The target was a hemerythrin-like domain-containing protein from Azospirillum, with this sequence: MQAISQTGRLINEDHDRTAALLNRLETHLEQAEARGIPALDEEVRALVADLNTELESELTTHFDFEERVLFPLIADSGGHEMVQHLFNEHEVMRPIGRRLQRYCALALRDGFDEDSYGAFVHFGWDILDRLERHLQIEETAFLLAVEALMLNNPDLDAKIAAGYRAS

The starting binder was a nanobody, numbered here sequentially rather than by an antibody scheme: QVQLQESGGGLVQAGGSLRLSCAASGTIISDNPMGWYRQAPGKEREFVATIYLRGHTTYADSVKGRFTISRDNAKNTVYLQMNSLKPEDTAVYYCAVLDYSSDDFFYWGQGTQVTVSS

The site lay on the target's helices, where aromatic His122, Phe123 and Trp125 sat among charged residues, including Arg99, Asp126, Asp129, Arg130, Glu132 and Arg133. The binder's CDR1 loop met Arg130 and Arg133, CDR2 stretched from His122 to Arg133, and CDR3 reached Arg99, His122 and Phe123. All structures and binding effects here were computed, not measured, and may be mistaken. Each mutant was compared with the parent sequence, meaning the best design up to that point.

The first mutant carried Leu53→Phe in CDR2. The leucine lay against the target's Arg130 and Arg133, with its backbone hydrogen-bonded to Asp129. The mutation was predicted to diminish binding greatly. No reliable complex emerged, perhaps because a rigid ring fitted poorly beside the arginines.

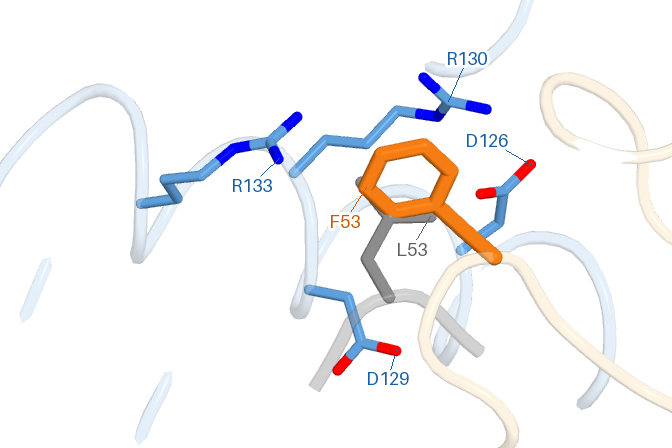
Leu53→Phe near Asp129, Arg130 and Arg133, with the old side chain gray, the new one orange and target residues blue. In every panel, a dashed line is a polar contact in that particular model; some don't hold up in repeat predictions, and the text doesn't count them.

Next door, Arg54→Leu replaced a side chain that touched the target's Asp129 and formed a salt bridge with Glu132. This mutant was predicted to bind better and became the parent sequence. Leu54 gave up the salt bridge but kept the contact and backbone hydrogen bond with Asp129, while the binder's Tyr59 gained a backbone hydrogen bond to Glu33. Exposed salt bridges compete with water and restrain flexible side chains, so this one may have been worth little.

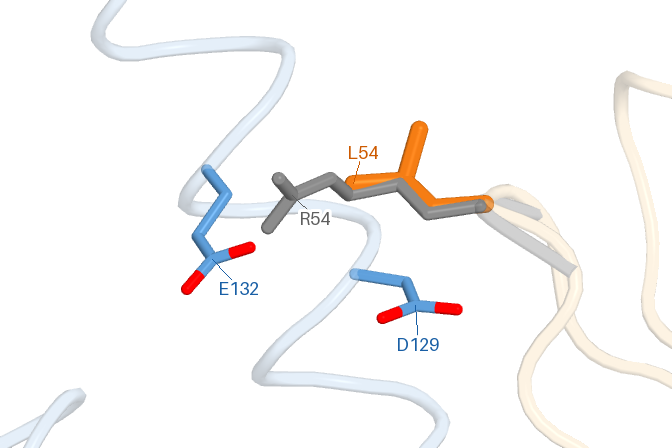
Arg54→Leu beside the target's Asp129 and Glu132.

Asn32→Asp, Leu53→Glu and Ser101→Leu came together. In the binder, Asn32 had grazed Arg130, Leu53 had touched Arg130 and bonded to Asp129, and Ser101 had no consistent partner. The mutant underperformed badly in silico and had no dependable binding position. New negative charge near the target's Asp126 and Asp129 was one possible cause, although the mutations could not be judged separately.

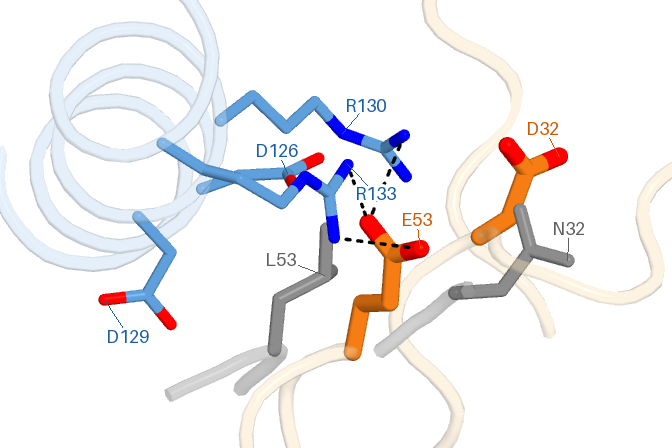
Leu53→Glu and Asn32→Asp near the target's Asp126, Asp129, Arg130 and Arg133.

In CDR3, Tyr100→Ser removed a ring that rested on the target's Ile96, Arg99 and Phe123, along with a hydroxyl group, at a residue hydrogen-bonded to His122. The modelled interaction got much stronger, and the serine was carried forward. Ser100 still touched Ile96 and Phe123, and it hydrogen-bonded to Asp126 as well as His122. The binder's Pro33 and Leu98 now reached His122, and Ser101 reached Ile96, though Asp31 lost its salt bridge to Arg133. The smaller residue probably let the surrounding loops settle closer.

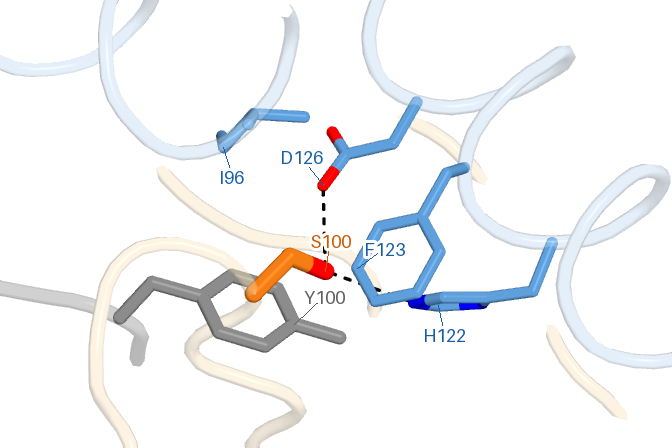
Tyr100→Ser among the target's Ile96, His122, Phe123 and Asp126, with the old binder overlaid on the new pose.

Leu53→Phe was then combined with Thr58→Ile and Phe105→Val. Leu53 had met the target's Asp129 and Arg130, Thr58 had brushed Glu33 and Trp125, and Phe105 had covered His122 and Phe123. The set was predicted to destabilize the complex severely. Ile58 reached Val121 and Trp125, and Asp31 gained salt bridges, but Val105 had no lasting contact. Phe53 leaned on Arg133 without the backbone bond to Asp129. Given its earlier showing, Phe53 was a suspect, though losing the ring at 105 may also have mattered.

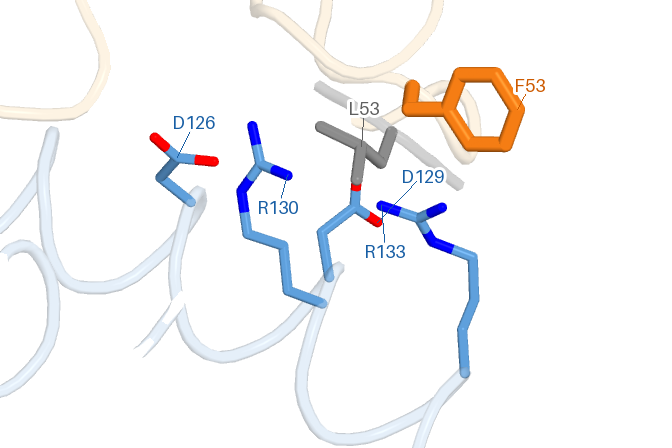
Leu53→Phe beside the target's Asp126, Asp129, Arg130 and Arg133.

Leu98→Asp put a charge on a CDR3 residue that had nestled against the target's His122. Binding was predicted to diminish. Asp98 formed a hydrogen bond to His122, but Ser100 lost its bonds to His122 and Asp126, and Ser101 left Ile96. A nonpolar side chain at 98 seemed to support the neighbouring contacts better.

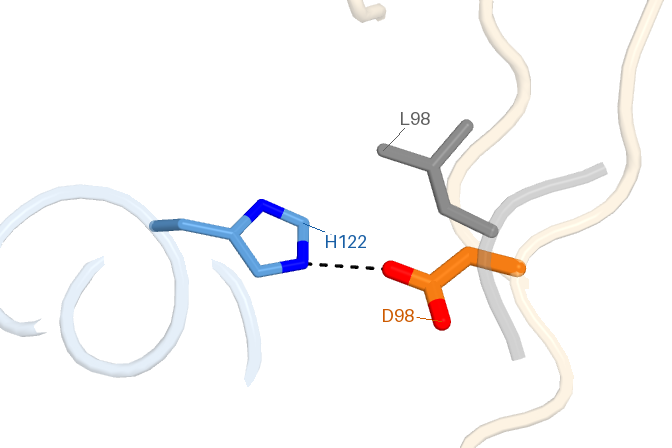
Leu98→Asp next to the target's His122.

Ser100→Arg exchanged the small residue that touched the target's Ile96 and Phe123 and bonded to His122 and Asp126. The mutant was predicted to bind far worse. Arg100 retained only Ile96, and the binder's Pro33, Ser101 and Phe105 lost contacts too. Although nearby Asp126 offered an opposite charge, arginine was probably too long for this space.

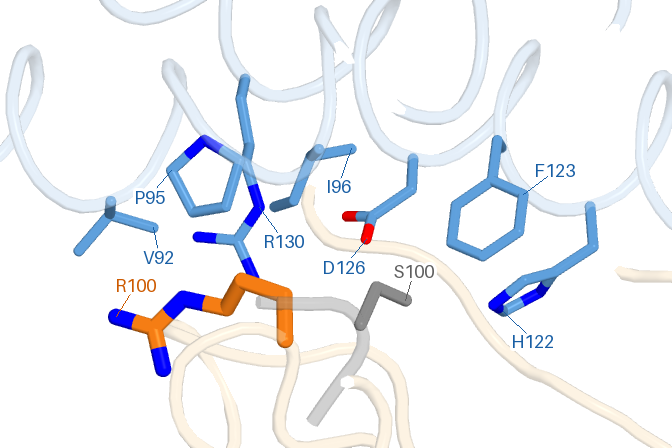
Ser100→Arg amid the target's Ile96, His122, Phe123 and Asp126.

Back in CDR2, His56→Tyr altered a residue that lay against the target's Trp125 and Asp129 and hydrogen-bonded to Glu26 and Asp129. The modelled interaction got much weaker, and the binder could not be placed with confidence. Histidine can donate hydrogen bonds from both ring nitrogens, an arrangement the longer tyrosine presumably could not reproduce between these acids.

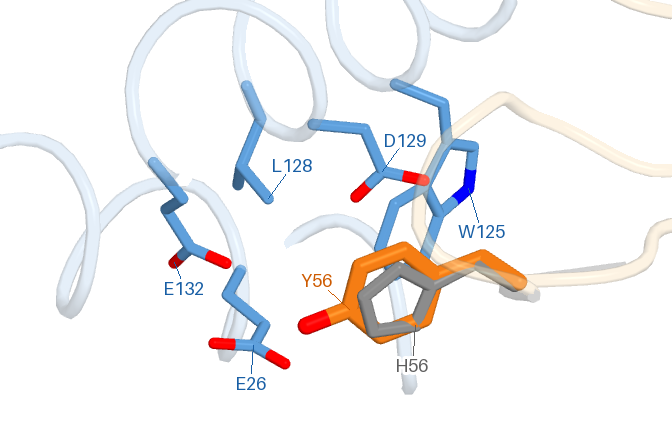
His56→Tyr overlaid on the parent's pose, near the target's Glu26, Trp125 and Asp129.

Another mutant joined Asp31→Glu, Tyr52→Asn and Thr58→Ile. The backbone of Asp31 had bonded to the target's Arg130, and Thr58 had skimmed Glu33 and Trp125. Tyr52 had lain across His122, Trp125 and Asp126, with a hydrogen bond to His122. In silico, the combination underperformed by a wide margin and gave no trustworthy pose. Removing the tyrosine's broad surface was a plausible cause, but this mutant did not isolate it.

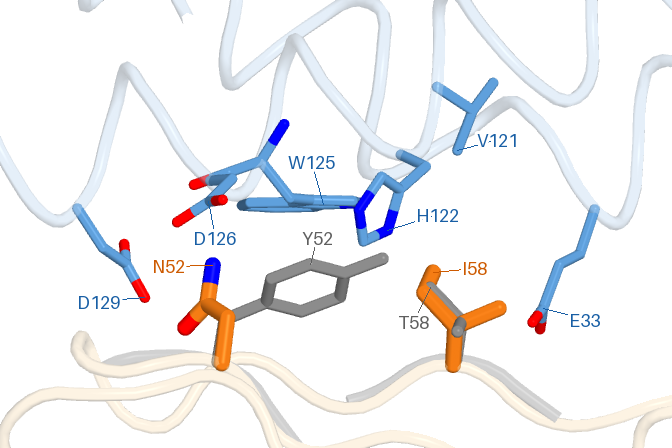
Tyr52→Asn and Thr58→Ile overlaid on the parent's pose, near the target's Glu33, His122, Trp125 and Asp126.

Tyr52→Thr changed only that residue, with its contacts to the target's His122, Trp125 and Asp126. A large loss of binding was predicted, with no credible complex. Threonine kept a hydroxyl group but was likely too short to span the same patch.

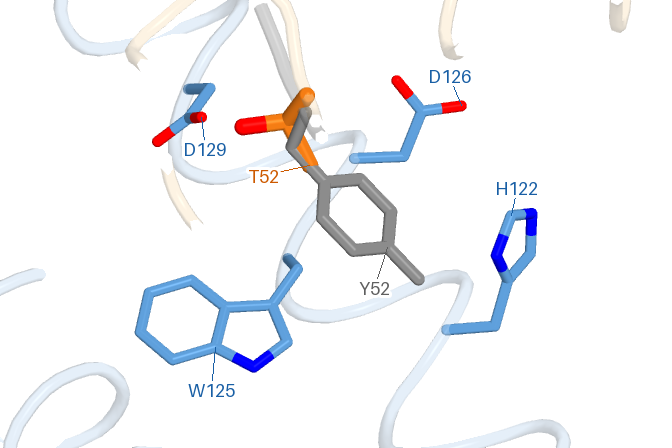
Tyr52→Thr overlaid on the parent's pose, facing the target's His122, Trp125 and Asp126.

Gly55→Asn added a side chain where CDR2 only grazed the target's Asp129. Predicted binding was essentially unchanged, and the parent sequence was retained. Asn55 made equally little contact, suggesting that this position had room but little to gain.

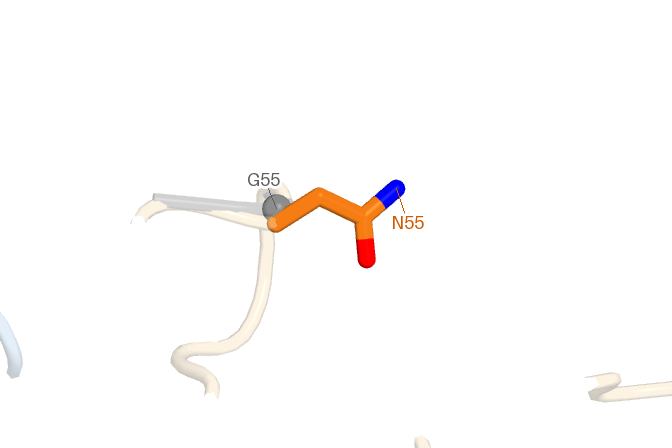
Gly55→Asn, with no target residue close enough to be drawn.

Tyr52→Met, Leu53→Pro and Ser101→Arg were introduced at once. The original residues had touched, respectively, the target's His122, Trp125 and Asp126, its Asp129 and Arg130, and its Ile96. The complex was predicted to be strongly destabilized, and no convincing pose was found. Methionine lacks an aromatic ring and proline cannot donate a backbone hydrogen bond, so either might have contributed, as might the bulky arginine.

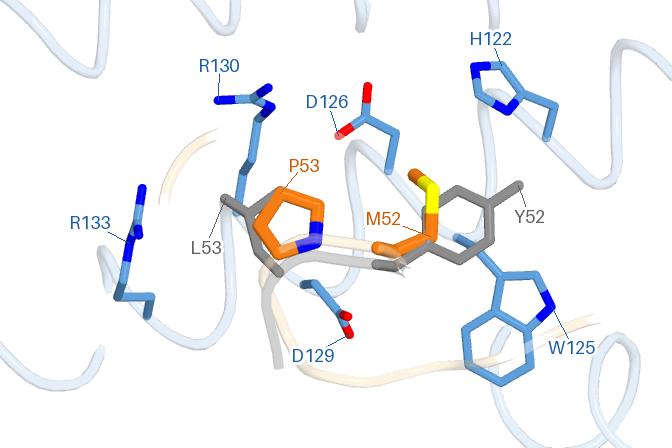
Tyr52→Met and Leu53→Pro overlaid on the parent's pose, near the target's His122, Trp125, Asp129 and Arg130.

Asp31→Phe, Ser100→Tyr and Ser101→Asp formed the next set. Asp31 had a backbone bond to the target's Arg130, both serines touched Ile96, and Ser100 also engaged His122, Phe123 and Asp126. This mutant was predicted to bind much worse, with no reliable placement. Restoring bulk at 100 probably hurt, but earlier designs had docked with tyrosine there, so the other mutations likely played a part.

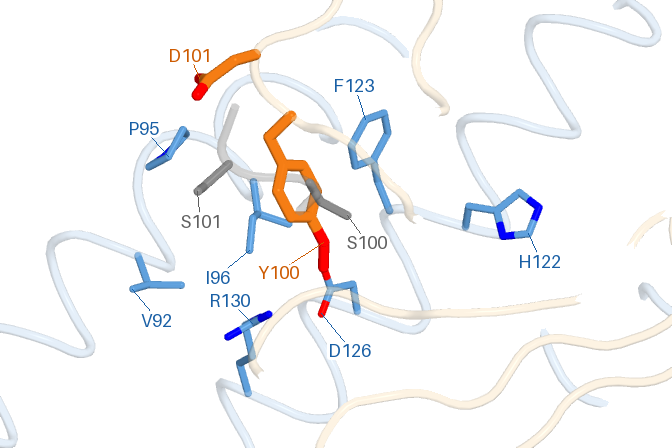
Ser100→Tyr and Ser101→Asp near the target's Val92, Ile96, His122 and Phe123.

Tyr52→Ile placed a branched hydrocarbon where the ring had met the target's His122, Trp125 and Asp126. It fell far below the parent sequence in silico, leaving the pose uncertain. Hydrophobicity alone apparently could not replace tyrosine's flat shape and hydrogen bonding.

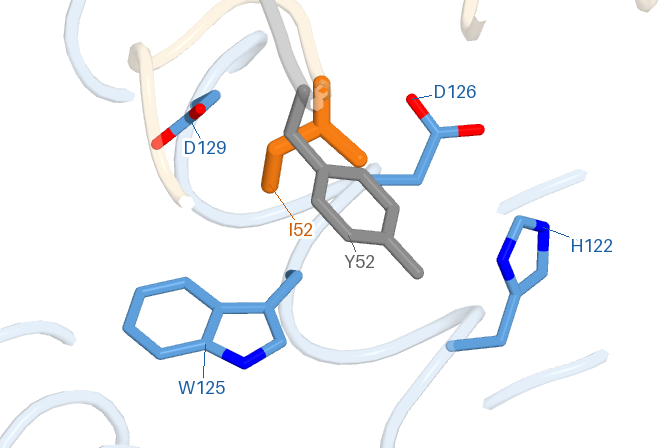
Tyr52→Ile overlaid on the parent's pose, opposite the target's His122, Trp125 and Asp126.

Thr58→Asn, Leu98→Ile and Ser100→Asp were made together. Thr58 had only brushed the target's Glu33 and Trp125, Leu98 had touched His122, and Ser100 had contacted Ile96, His122, Phe123 and Asp126. The combination was predicted to boost binding, and all three entered the parent sequence. Asn58 stayed peripheral and Ile98 remained on His122. Asp100 kept the serine's neighbours and its hydrogen bond to His122, and added a backbone bond to Arg99. The binder's Ser101 reached Val92 and Asp31 regained Arg133, while Pro33 and Phe105 left His122 and Tyr59 lost its bond to Glu33. The gains apparently outweighed these losses and the like charge now close to Asp126, but no single mutation could take the credit.

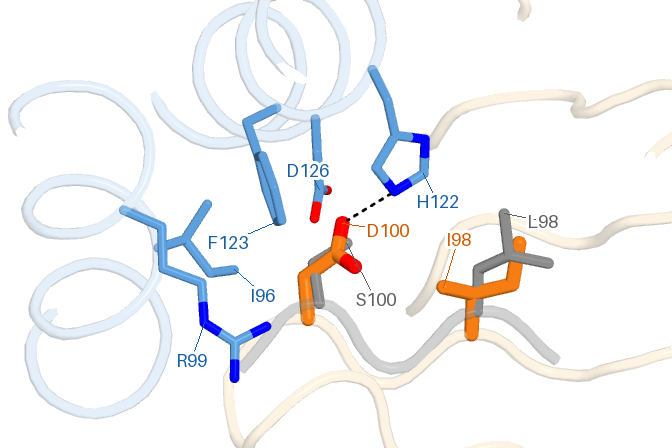
Ser100→Asp and Leu98→Ile among the target's Ile96, Arg99, His122, Phe123 and Asp126.

His56→Tyr was tried on this parent sequence, where the histidine still bonded to the target's Glu26 and Asp129 and touched Trp125. Predicted binding diminished sharply, and again no dependable complex formed. The repeat suggested a local need for histidine's size and bonding pattern.

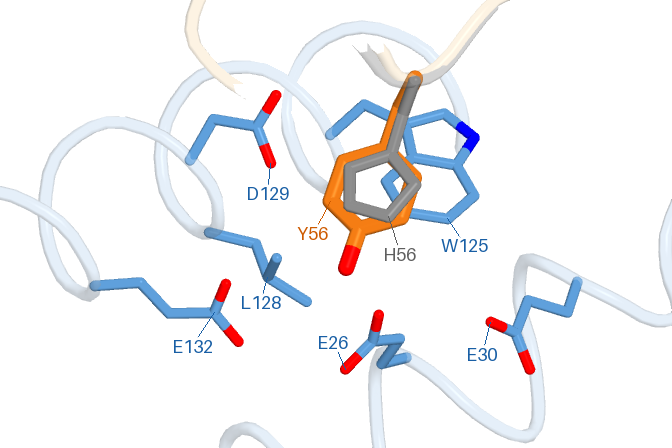
His56→Tyr overlaid on the parent's pose, near the target's Glu26, Glu30, Trp125 and Asp129.

Thr50→Ile and Tyr59→Gln, at residues that lightly touched the target's His122 and Glu33 respectively, were combined with Asp103→Tyr, at a residue salt-bridged to Arg99. The modelled interaction got weaker. Ile50 and Gln59 remained marginal, Tyr103 merely grazed Arg99, and Ile98 came away from His122. The missing salt bridge was a reasonable explanation, though it was not tested alone.

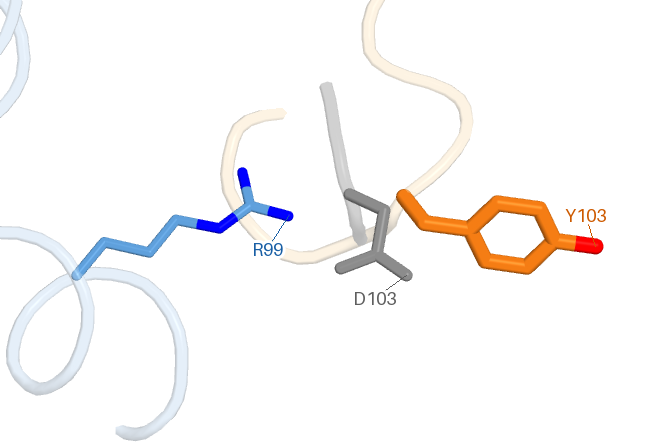
Asp103→Tyr beside the target's Arg99.

The best design overall carried Arg54→Leu, Thr58→Asn, Leu98→Ile and Tyr100→Asp. It had a confidently modelled interface and was predicted to bind far better than the starting nanobody: QVQLQESGGGLVQAGGSLRLSCAASGTIISDNPMGWYRQAPGKEREFVATIYLLGHTNYADSVKGRFTISRDNAKNTVYLQMNSLKPEDTAVYYCAVIDDSSDDFFYWGQGTQVTVSS

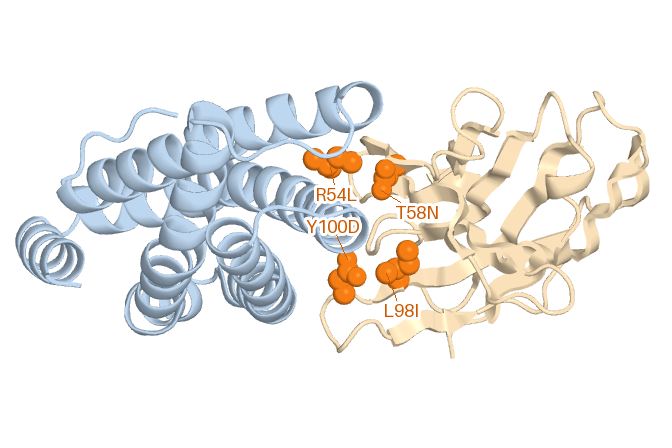
The whole final complex, with the target pale blue, the binder pale orange and side chains differing from the start as orange spheres.

For this target, the predictions favored an interface built on CDR2. Binder position 52 needed tyrosine across the target's His122, Trp125 and Asp126, and position 56 preferred histidine between Glu26 and Asp129. Leucine suited both 53 and 54, where the backbone bonded to Asp129. CDR1 held Arg130 and Arg133 through backbone bonds and polar side chains in the best model.

In CDR3, the predictions favored a small polar residue at 100, either serine or, alongside its companion mutations, aspartate. They also favored a nonpolar residue at 98 against His122 and, more tentatively, an acid at 103 facing Arg99. They argued against bulk at 100, an acid at 98, larger rings at 53 or 56, and giving up the tyrosine at 52. Close fit seemed to count for more than any available charge pair, since the salt bridge to Glu132 was dispensable in the models.